# Mutating a nanobody against an ArnR1-like winged helix-turn-helix protein

The nanobody covered a mostly helical surface of its target, an ArnR1-like winged helix-turn-helix domain-containing protein from the TACK group. Hydrophobic side chains made up much of this surface, alongside arginines and a loop bearing an aspartate.

Target sequence: MSVLMDAHLRILRRLERAGPEGVVASELIPDRVAREFVLKYLASKGLIVRRRKFRGERVFITTKGLVLLRDYGDGVT

Starting nanobody: EVQLVESGGGVVQPGGSLRLSCAASGSTVSDALVAWYRQAPGKQRELVALISFIGIIFSADSVKGRFTISRVNAKDTVYLQMNSLRPEDTALYYCYMLKISDDGGFEYWGQGTLVTVSS

The two are predicted to dock like this:
Amino acid sequence: MSVLMDAHLRILRRLERAGPEGVVASELIPDRVAREFVLKYLASKGLIVRRRKFRGERVFITTKGLVLLRDYGDGVT
Amino acid sequence: EVQLVESGGGVVQPGGSLRLSCAASGSTVSDALVAWYRQAPGKQRELVALISFIGIIFSADSVKGRFTISRVNAKDTVYLQMNSLRPEDTALYYCYMLKISDDGGFEYWGQGTLVTVSS
């Protein structure tokens, strides 16, 4: 699989905590350019879904993202 | 407290070179997304170059082949090597750092360093 950093895992955990409502993308990463680079990478790995809503973009964790978090969370103490 | 301090700006002739530095204090740069932005008078701020969390480098088309972003983790410093400078590169250059915590993203901006390219 591709390289993931602690920053990526923290984003996925934030999305997991948000549940089915997801998170407004600008609340995750305020700067539009940085946000695009980070979220495009995560989406390309199938770990998140980005949906354009009337009031802006929202981000949701996928089943693949949830499985990845559980594997990382269960494997380290 | 996290602070970003830029340096290396100045006045240079077209075709010249400058190296900008961005020193981070109170934080590491190895686990951050880092970038250089610039803003010319009357224009919108634009991305110049970026190093992603995994170390992928991006440069704007207008500076490709001329500007190189790099990072020295041991010094917590990000650099922008600027070669073949043109009058159009005249701008205030800002260092940017994004850190992701459990509560979301924290953005840090430097004060800016002025680069003037004039004949």

All structures and binding effects described here were predicted by computation, and none was measured in a laboratory. Each candidate was made by mutating the parent sequence, meaning the best design up to that point. Residues are numbered sequentially along each chain, without an antibody numbering scheme.

1. Tyr96 to His, in the binder's CDR3, was a large predicted loss for binding. The tyrosine had rested against the target's Asp31 and Ala34. The candidate could not be placed reliably on the target, so its contacts were unknown, but a smaller, more polar ring may have filled that space poorly. The parent sequence was kept.

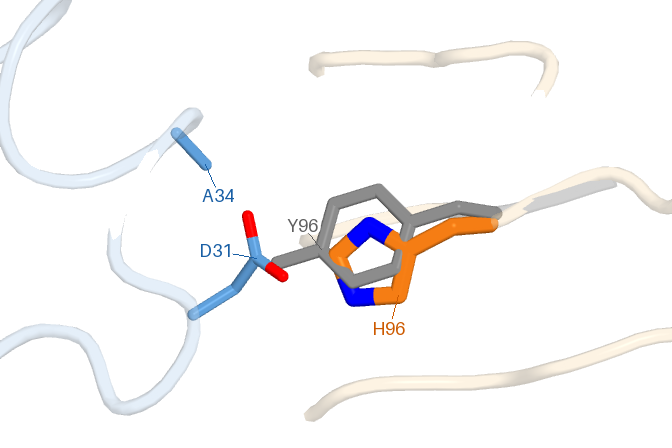
Tyr96 to His near target Asp31 and Ala34, with the old side chain in gray, the new one in orange and target residues in blue. Here and below, any dashes link polar atoms that lie close in one sampled model; the text counts only contacts that most of the models share.

2. Leu33 to Ile, in CDR1: a much worse binder, by prediction. Leucine had touched the target's Ala34, and no dependable arrangement emerged for the mutant. The two side chains are equal in size and similarly hydrophobic, which suggested that shape mattered, since isoleucine branches closer to the backbone. Leu33 stayed.

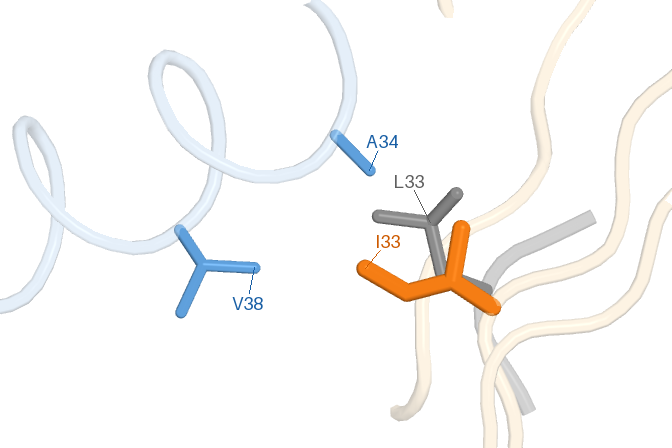
Leu33 to Ile, with target Ala34 and Val38.

3. Once Ile54 to Met in CDR2 and Asp102 to Tyr and Gly105 to Ile in CDR3 were introduced, the nanobody became a far weaker binder in the model. Ile54 had lain against target Val3, Met5 and Tyr41, Asp102 had formed a salt bridge with target Arg10, and Gly105 had grazed target Leu28. With simultaneous mutations and an uncertain complex, no single change could be blamed. All three were discarded.

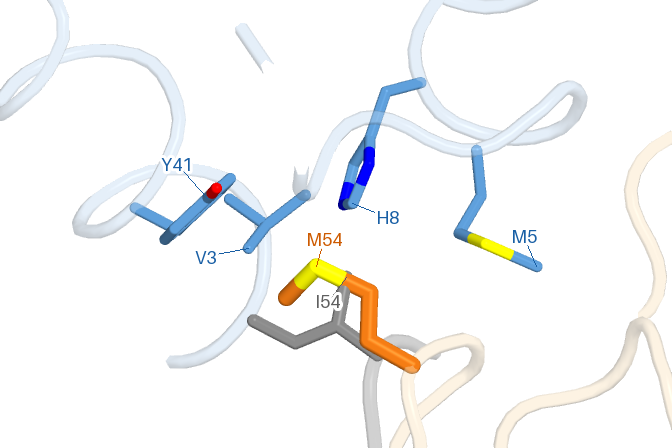
Ile54 to Met, with target Val3, Met5, His8 and Tyr41.

4. Phe53 to Glu, in CDR2, was predicted to make the nanobody bind far worse. The ring had nestled among the target's Met5, Ala7, His8 and Val38. The glutamate's position was uncertain, but burying a charge in this largely nonpolar patch would probably be costly, as would losing the ring's packing. Phe53 was retained.

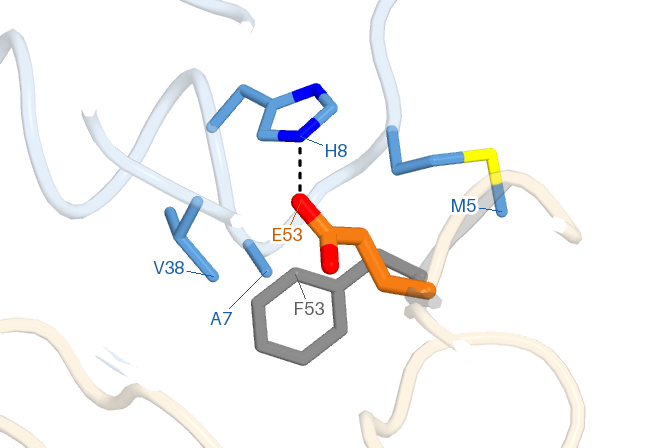
Phe53 to Glu, with target Met5, Ala7, His8 and Val38.

5. Judged against the parent sequence, the Leu50 to Met candidate had a looser computed hold on the target. This CDR2 leucine had leaned on target Phe37, and the mutant gave no trustworthy complex. Methionine is also hydrophobic, but its flexible chain may have suited the ring less well. The starting design remained the parent sequence.

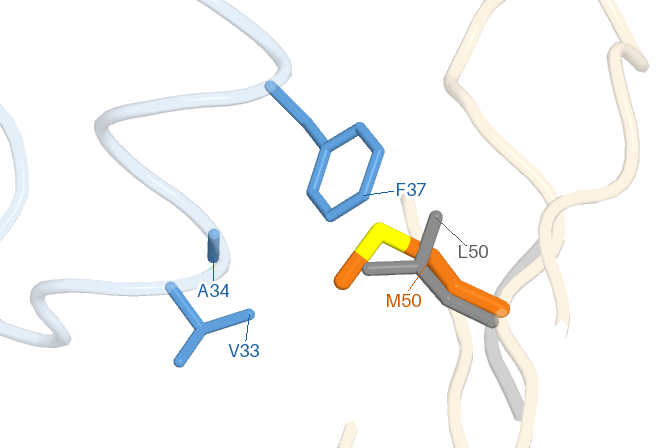
Leu50 to Met, with target Val33, Ala34 and Phe37.

6. For Ile100 to Phe, in CDR3, the model returned improved binding. Isoleucine had packed against target Ala7, Arg10 and Ile11, with a backbone hydrogen bond to Arg10. Phenylalanine preserved all of these and also reached target Leu28 and Ile29, so it probably filled the hydrophobic patch more completely. This candidate became the parent sequence.

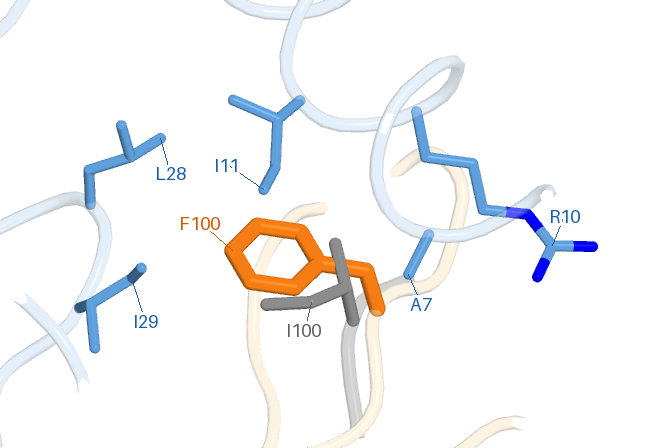
Ile100 to Phe, with target Ala7, Arg10, Ile11, Leu28 and Ile29.

7. Ser101 to Gly, Asp102 to Tyr and Gly104 to Arg, all in CDR3, were together a predicted gain for binding. Position 102 gave up its salt bridge to target Arg10, kept its backbone hydrogen bond to target Arg17 and now packed against that arginine. Position 101 still only brushed target Arg10, while the faint contact of position 104 moved from target Arg14 to Glu27 and Leu28. The binder's unchanged Asp103 gained a salt bridge, a backbone hydrogen bond and packing with target Arg14, although Ile54 left target Val3. The loop may have settled better against the arginines, but no one mutation could be credited. All three were carried forward.

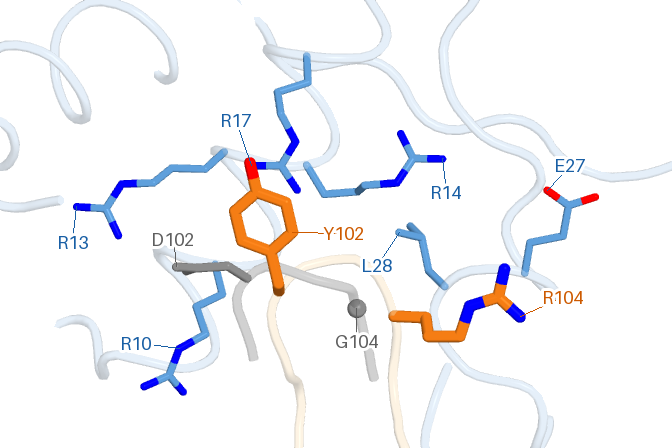
Asp102 to Tyr and Gly104 to Arg, with target Arg10, Arg13, Arg14, Arg17, Glu27 and Leu28.

8. Leu98 to Tyr, in CDR3: a far worse predicted binder. Tyrosine kept leucine's contact with target Ile29 and added a hydrogen bond to the backbone of target Leu28. Around it, the binder's Phe100 exchanged target Ala7 and Ile29 for Arg14, Asp103 stopped packing against that arginine, and Ile54 picked up target Leu4. The bulkier ring seemed to displace its neighbours at a cost that outweighed the new bond. Leu98 stayed.

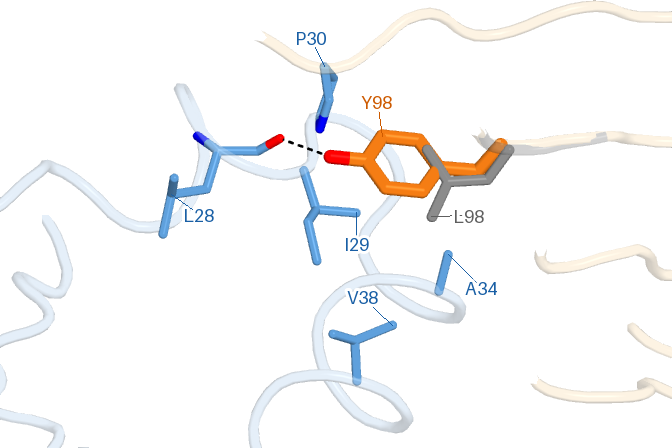
Leu98 to Tyr, with target Leu28, Ile29, Pro30, Ala34 and Val38.

9. With Ile54 to Val, Phe58 to Ser and Phe100 to Trp introduced across CDR2 and CDR3, the nanobody was expected to be a weaker binder. Val54 touched target Met5 as well as Tyr41, and Ser58 still met target Phe37. Trp100 gained target Arg14 but lost Ile29. The binder's Leu47 also parted from target Phe37, and Asp103 lost its packing and salt bridge with target Arg14. Tryptophan may have crowded that pair, though its effect was not isolated. The set was dropped.

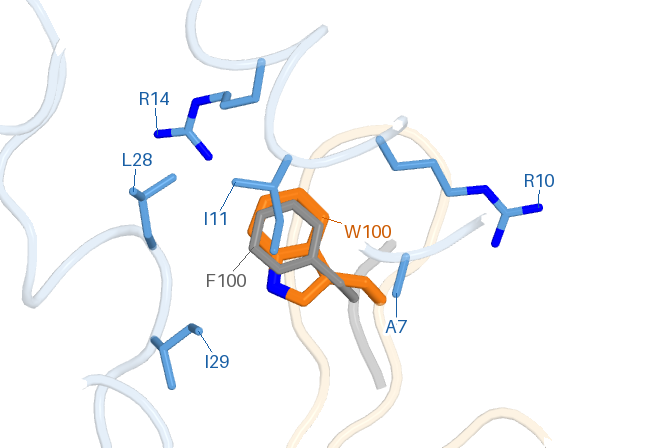
Phe100 to Trp, with target Ala7, Arg10, Ile11, Arg14, Leu28 and Ile29.

10. Phe100 to Met, Tyr102 to Phe and Arg104 to Met left predicted binding about the same. Each new residue kept its predecessor's contacts: Met100 in the hydrophobic patch, Phe102 with target Arg17, and Met104 lightly with target Glu27 and Leu28. The mutations could each have been neutral or could have offset one another. The parent sequence was unchanged.

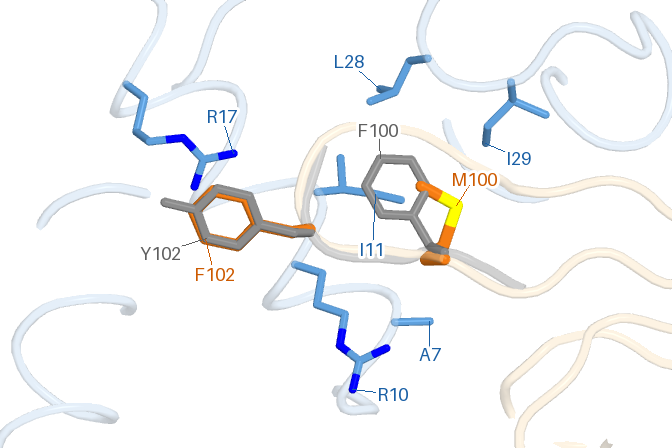
Phe100 to Met and Tyr102 to Phe, with target Ala7, Arg10, Ile11, Arg17, Leu28 and Ile29.

11. Compared with the parent sequence, the Ile54 to Phe candidate had a far looser modelled hold. Isoleucine had packed against target Tyr41, and phenylalanine added target Met5 and His8. These contacts did not explain the loss, although the rigid ring might have been an awkward fit. Ile54 was kept.

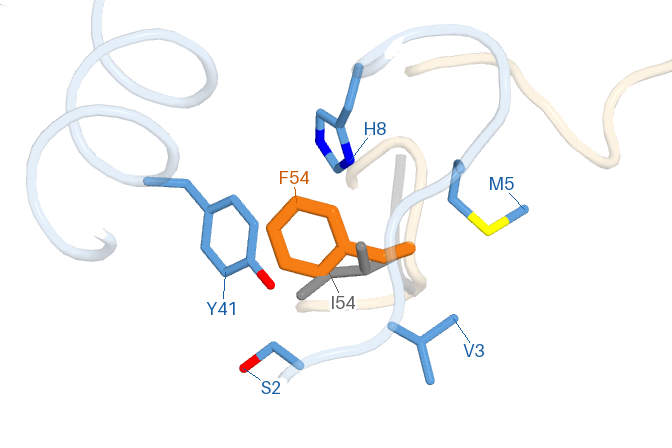
Ile54 to Phe, with target Ser2, Val3, Met5, His8 and Tyr41.

12. The prediction for Ile54 to Ser was severely impaired binding. Serine touched target Met5 instead of Tyr41, while the binder's Phe53 also gained Met5 and its Tyr102 added a hydrogen bond to target Arg17. Since both a larger aromatic and a smaller polar residue fared badly, position 54 appeared to favor isoleucine's particular hydrophobic shape. The parent sequence stood.

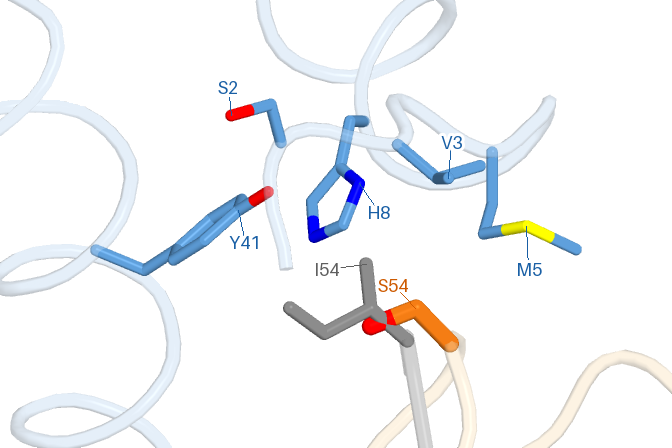
Ile54 to Ser, with target Ser2, Val3, Met5, His8 and Tyr41.

13. Tyr96 to Gln was a large computed loss for binding. As with histidine, no reliable complex showed what became of the packing against target Asp31 and Ala34. Both replacements were smaller and more polar, suggesting that the broad tyrosine ring was what suited this site. Tyr96 remained.

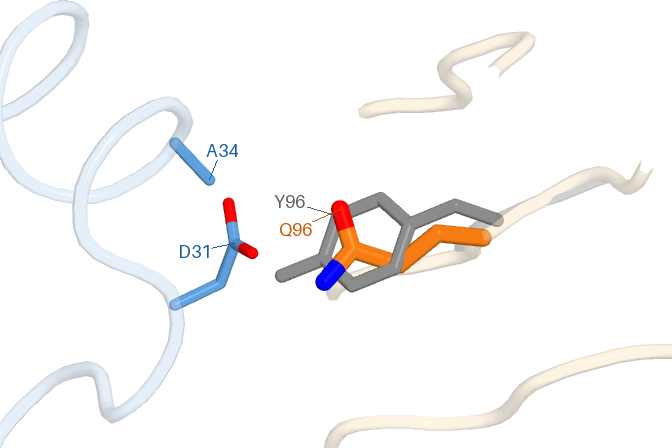
Tyr96 to Gln, laid onto the earlier design's pose, with target Asp31 and Ala34.

14. Phe100 to Met, on its own: a better predicted binder. Methionine kept the packing against target Ala7, Arg10, Ile11, Leu28 and Ile29 and the backbone hydrogen bond to Arg10. The unchanged contacts did not account for the gain, though a flexible chain may have fitted the patch more comfortably. The result implied that the accompanying mutations in candidate 10 had together masked this benefit. Met100 entered the parent sequence.

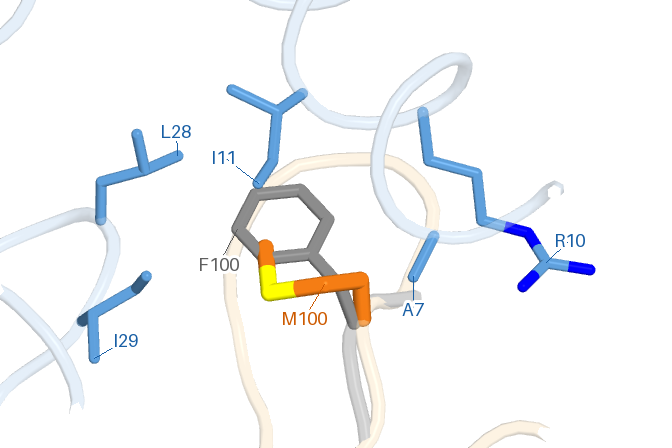
Phe100 to Met, with target Ala7, Arg10, Ile11, Leu28 and Ile29.

15. After Tyr102 to Glu was introduced, modelled binding was neither clearly tighter nor weaker. Glutamate lost the packing against target Arg17, kept the backbone hydrogen bond to it and restored a salt bridge to target Arg10. Arginine can partner either a ring or an acid, and here the trade seemed roughly even. Tyr102 was retained.

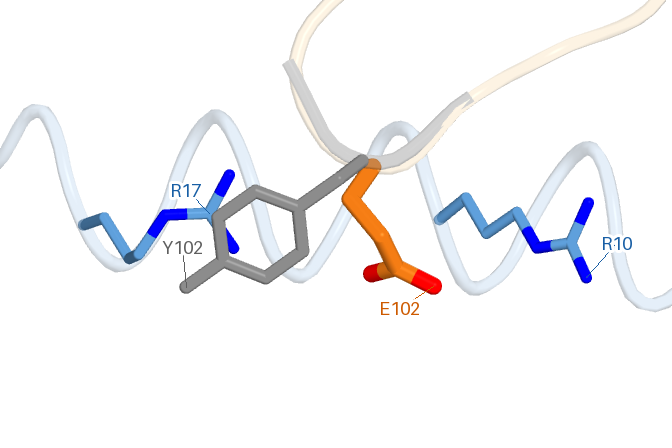
Tyr102 to Glu, with target Arg10 and Arg17.

16. Glu107 to Asp, in CDR3, was expected to make the nanobody bind much as before. The shorter acid still touched target Pro30. It lost the packing against target Asp31 and the hydrogen bond to that residue's backbone, but also escaped its like charge, so the effects may have cancelled. Contact with target Leu28 meanwhile passed from the binder's Met100 to its Arg104. The mutation was not adopted.

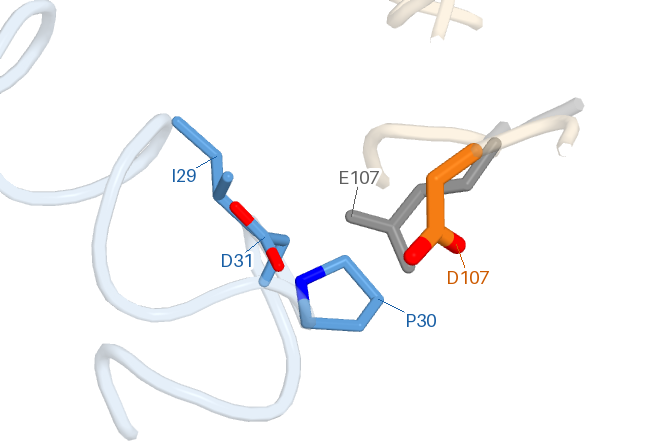
Glu107 to Asp, with target Ile29, Pro30 and Asp31.

17. Set against the parent sequence, the Gly105 to Lys candidate had a much looser predicted hold. Glycine had made a backbone-to-backbone hydrogen bond with target Leu28. Lysine instead bonded to the backbone of target Glu27 and touched Pro30, while the binder's Met100 lost its packing against target Arg10, Leu28 and Ile29. A side chain here probably disturbed the seating of CDR3, consistent with candidate 3, which included isoleucine at this position. Gly105 stayed.

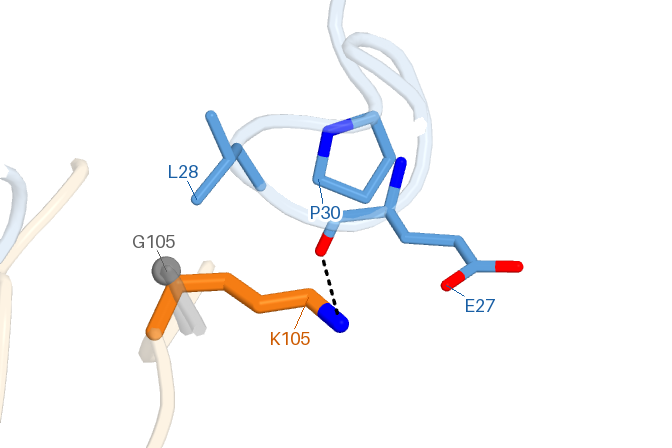
Gly105 to Lys, with target Glu27, Leu28 and Pro30.

18. For Phe58 to Tyr, in CDR2, the model gave essentially unaltered binding. Either ring lay against target Phe37, and the added hydroxyl found no new partner. The parent sequence was kept.

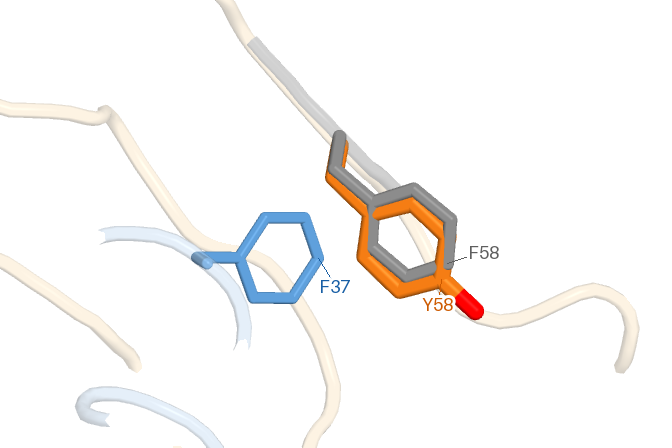
Phe58 to Tyr, with target Phe37.

The best design overall was candidate 14, which was predicted to bind far better than the starting nanobody. It carried Ile100 to Met, Ser101 to Gly, Asp102 to Tyr and Gly104 to Arg.

Final nanobody: EVQLVESGGGVVQPGGSLRLSCAASGSTVSDALVAWYRQAPGKQRELVALISFIGIIFSADSVKGRFTISRVNAKDTVYLQMNSLRPEDTALYYCYMLKMGYDRGFEYWGQGTLVTVSS

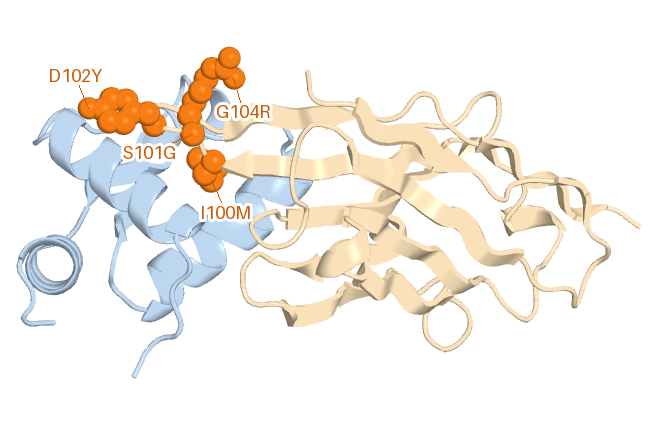
The whole final complex, with the target in pale blue, the binder in pale orange and side chains that differ from the start as orange spheres.

Against this target, the predictions favored closely fitted hydrophobic contacts bordered by polar ones. Binder position 100 did best with a nonpolar side chain reaching from target Ala7 and Ile11 to Leu28 and Ile29, with methionine ahead of phenylalanine and both ahead of isoleucine. They favored keeping the binder's aromatic Phe53 and Tyr96 and its aliphatic Leu33, Leu50, Ile54 and Leu98, with phenylalanine or tyrosine at 58 facing target Phe37. The framework's Tyr37 and Leu47 also met the target but were never varied.

Along the polar border, the favored design paired its Asp103 with target Arg14 and Arg17 and kept Gly105 bonded to the backbone of target Leu28. Binder position 102 accepted tyrosine or glutamate, and 107 accepted either acid. The predictions argued against an acid at 53, smaller polar residues at 96, a bulky ring at 54 or 98, serine at 54 and a large side chain at 105. Even conservative swaps at 33 and 50 were disfavored.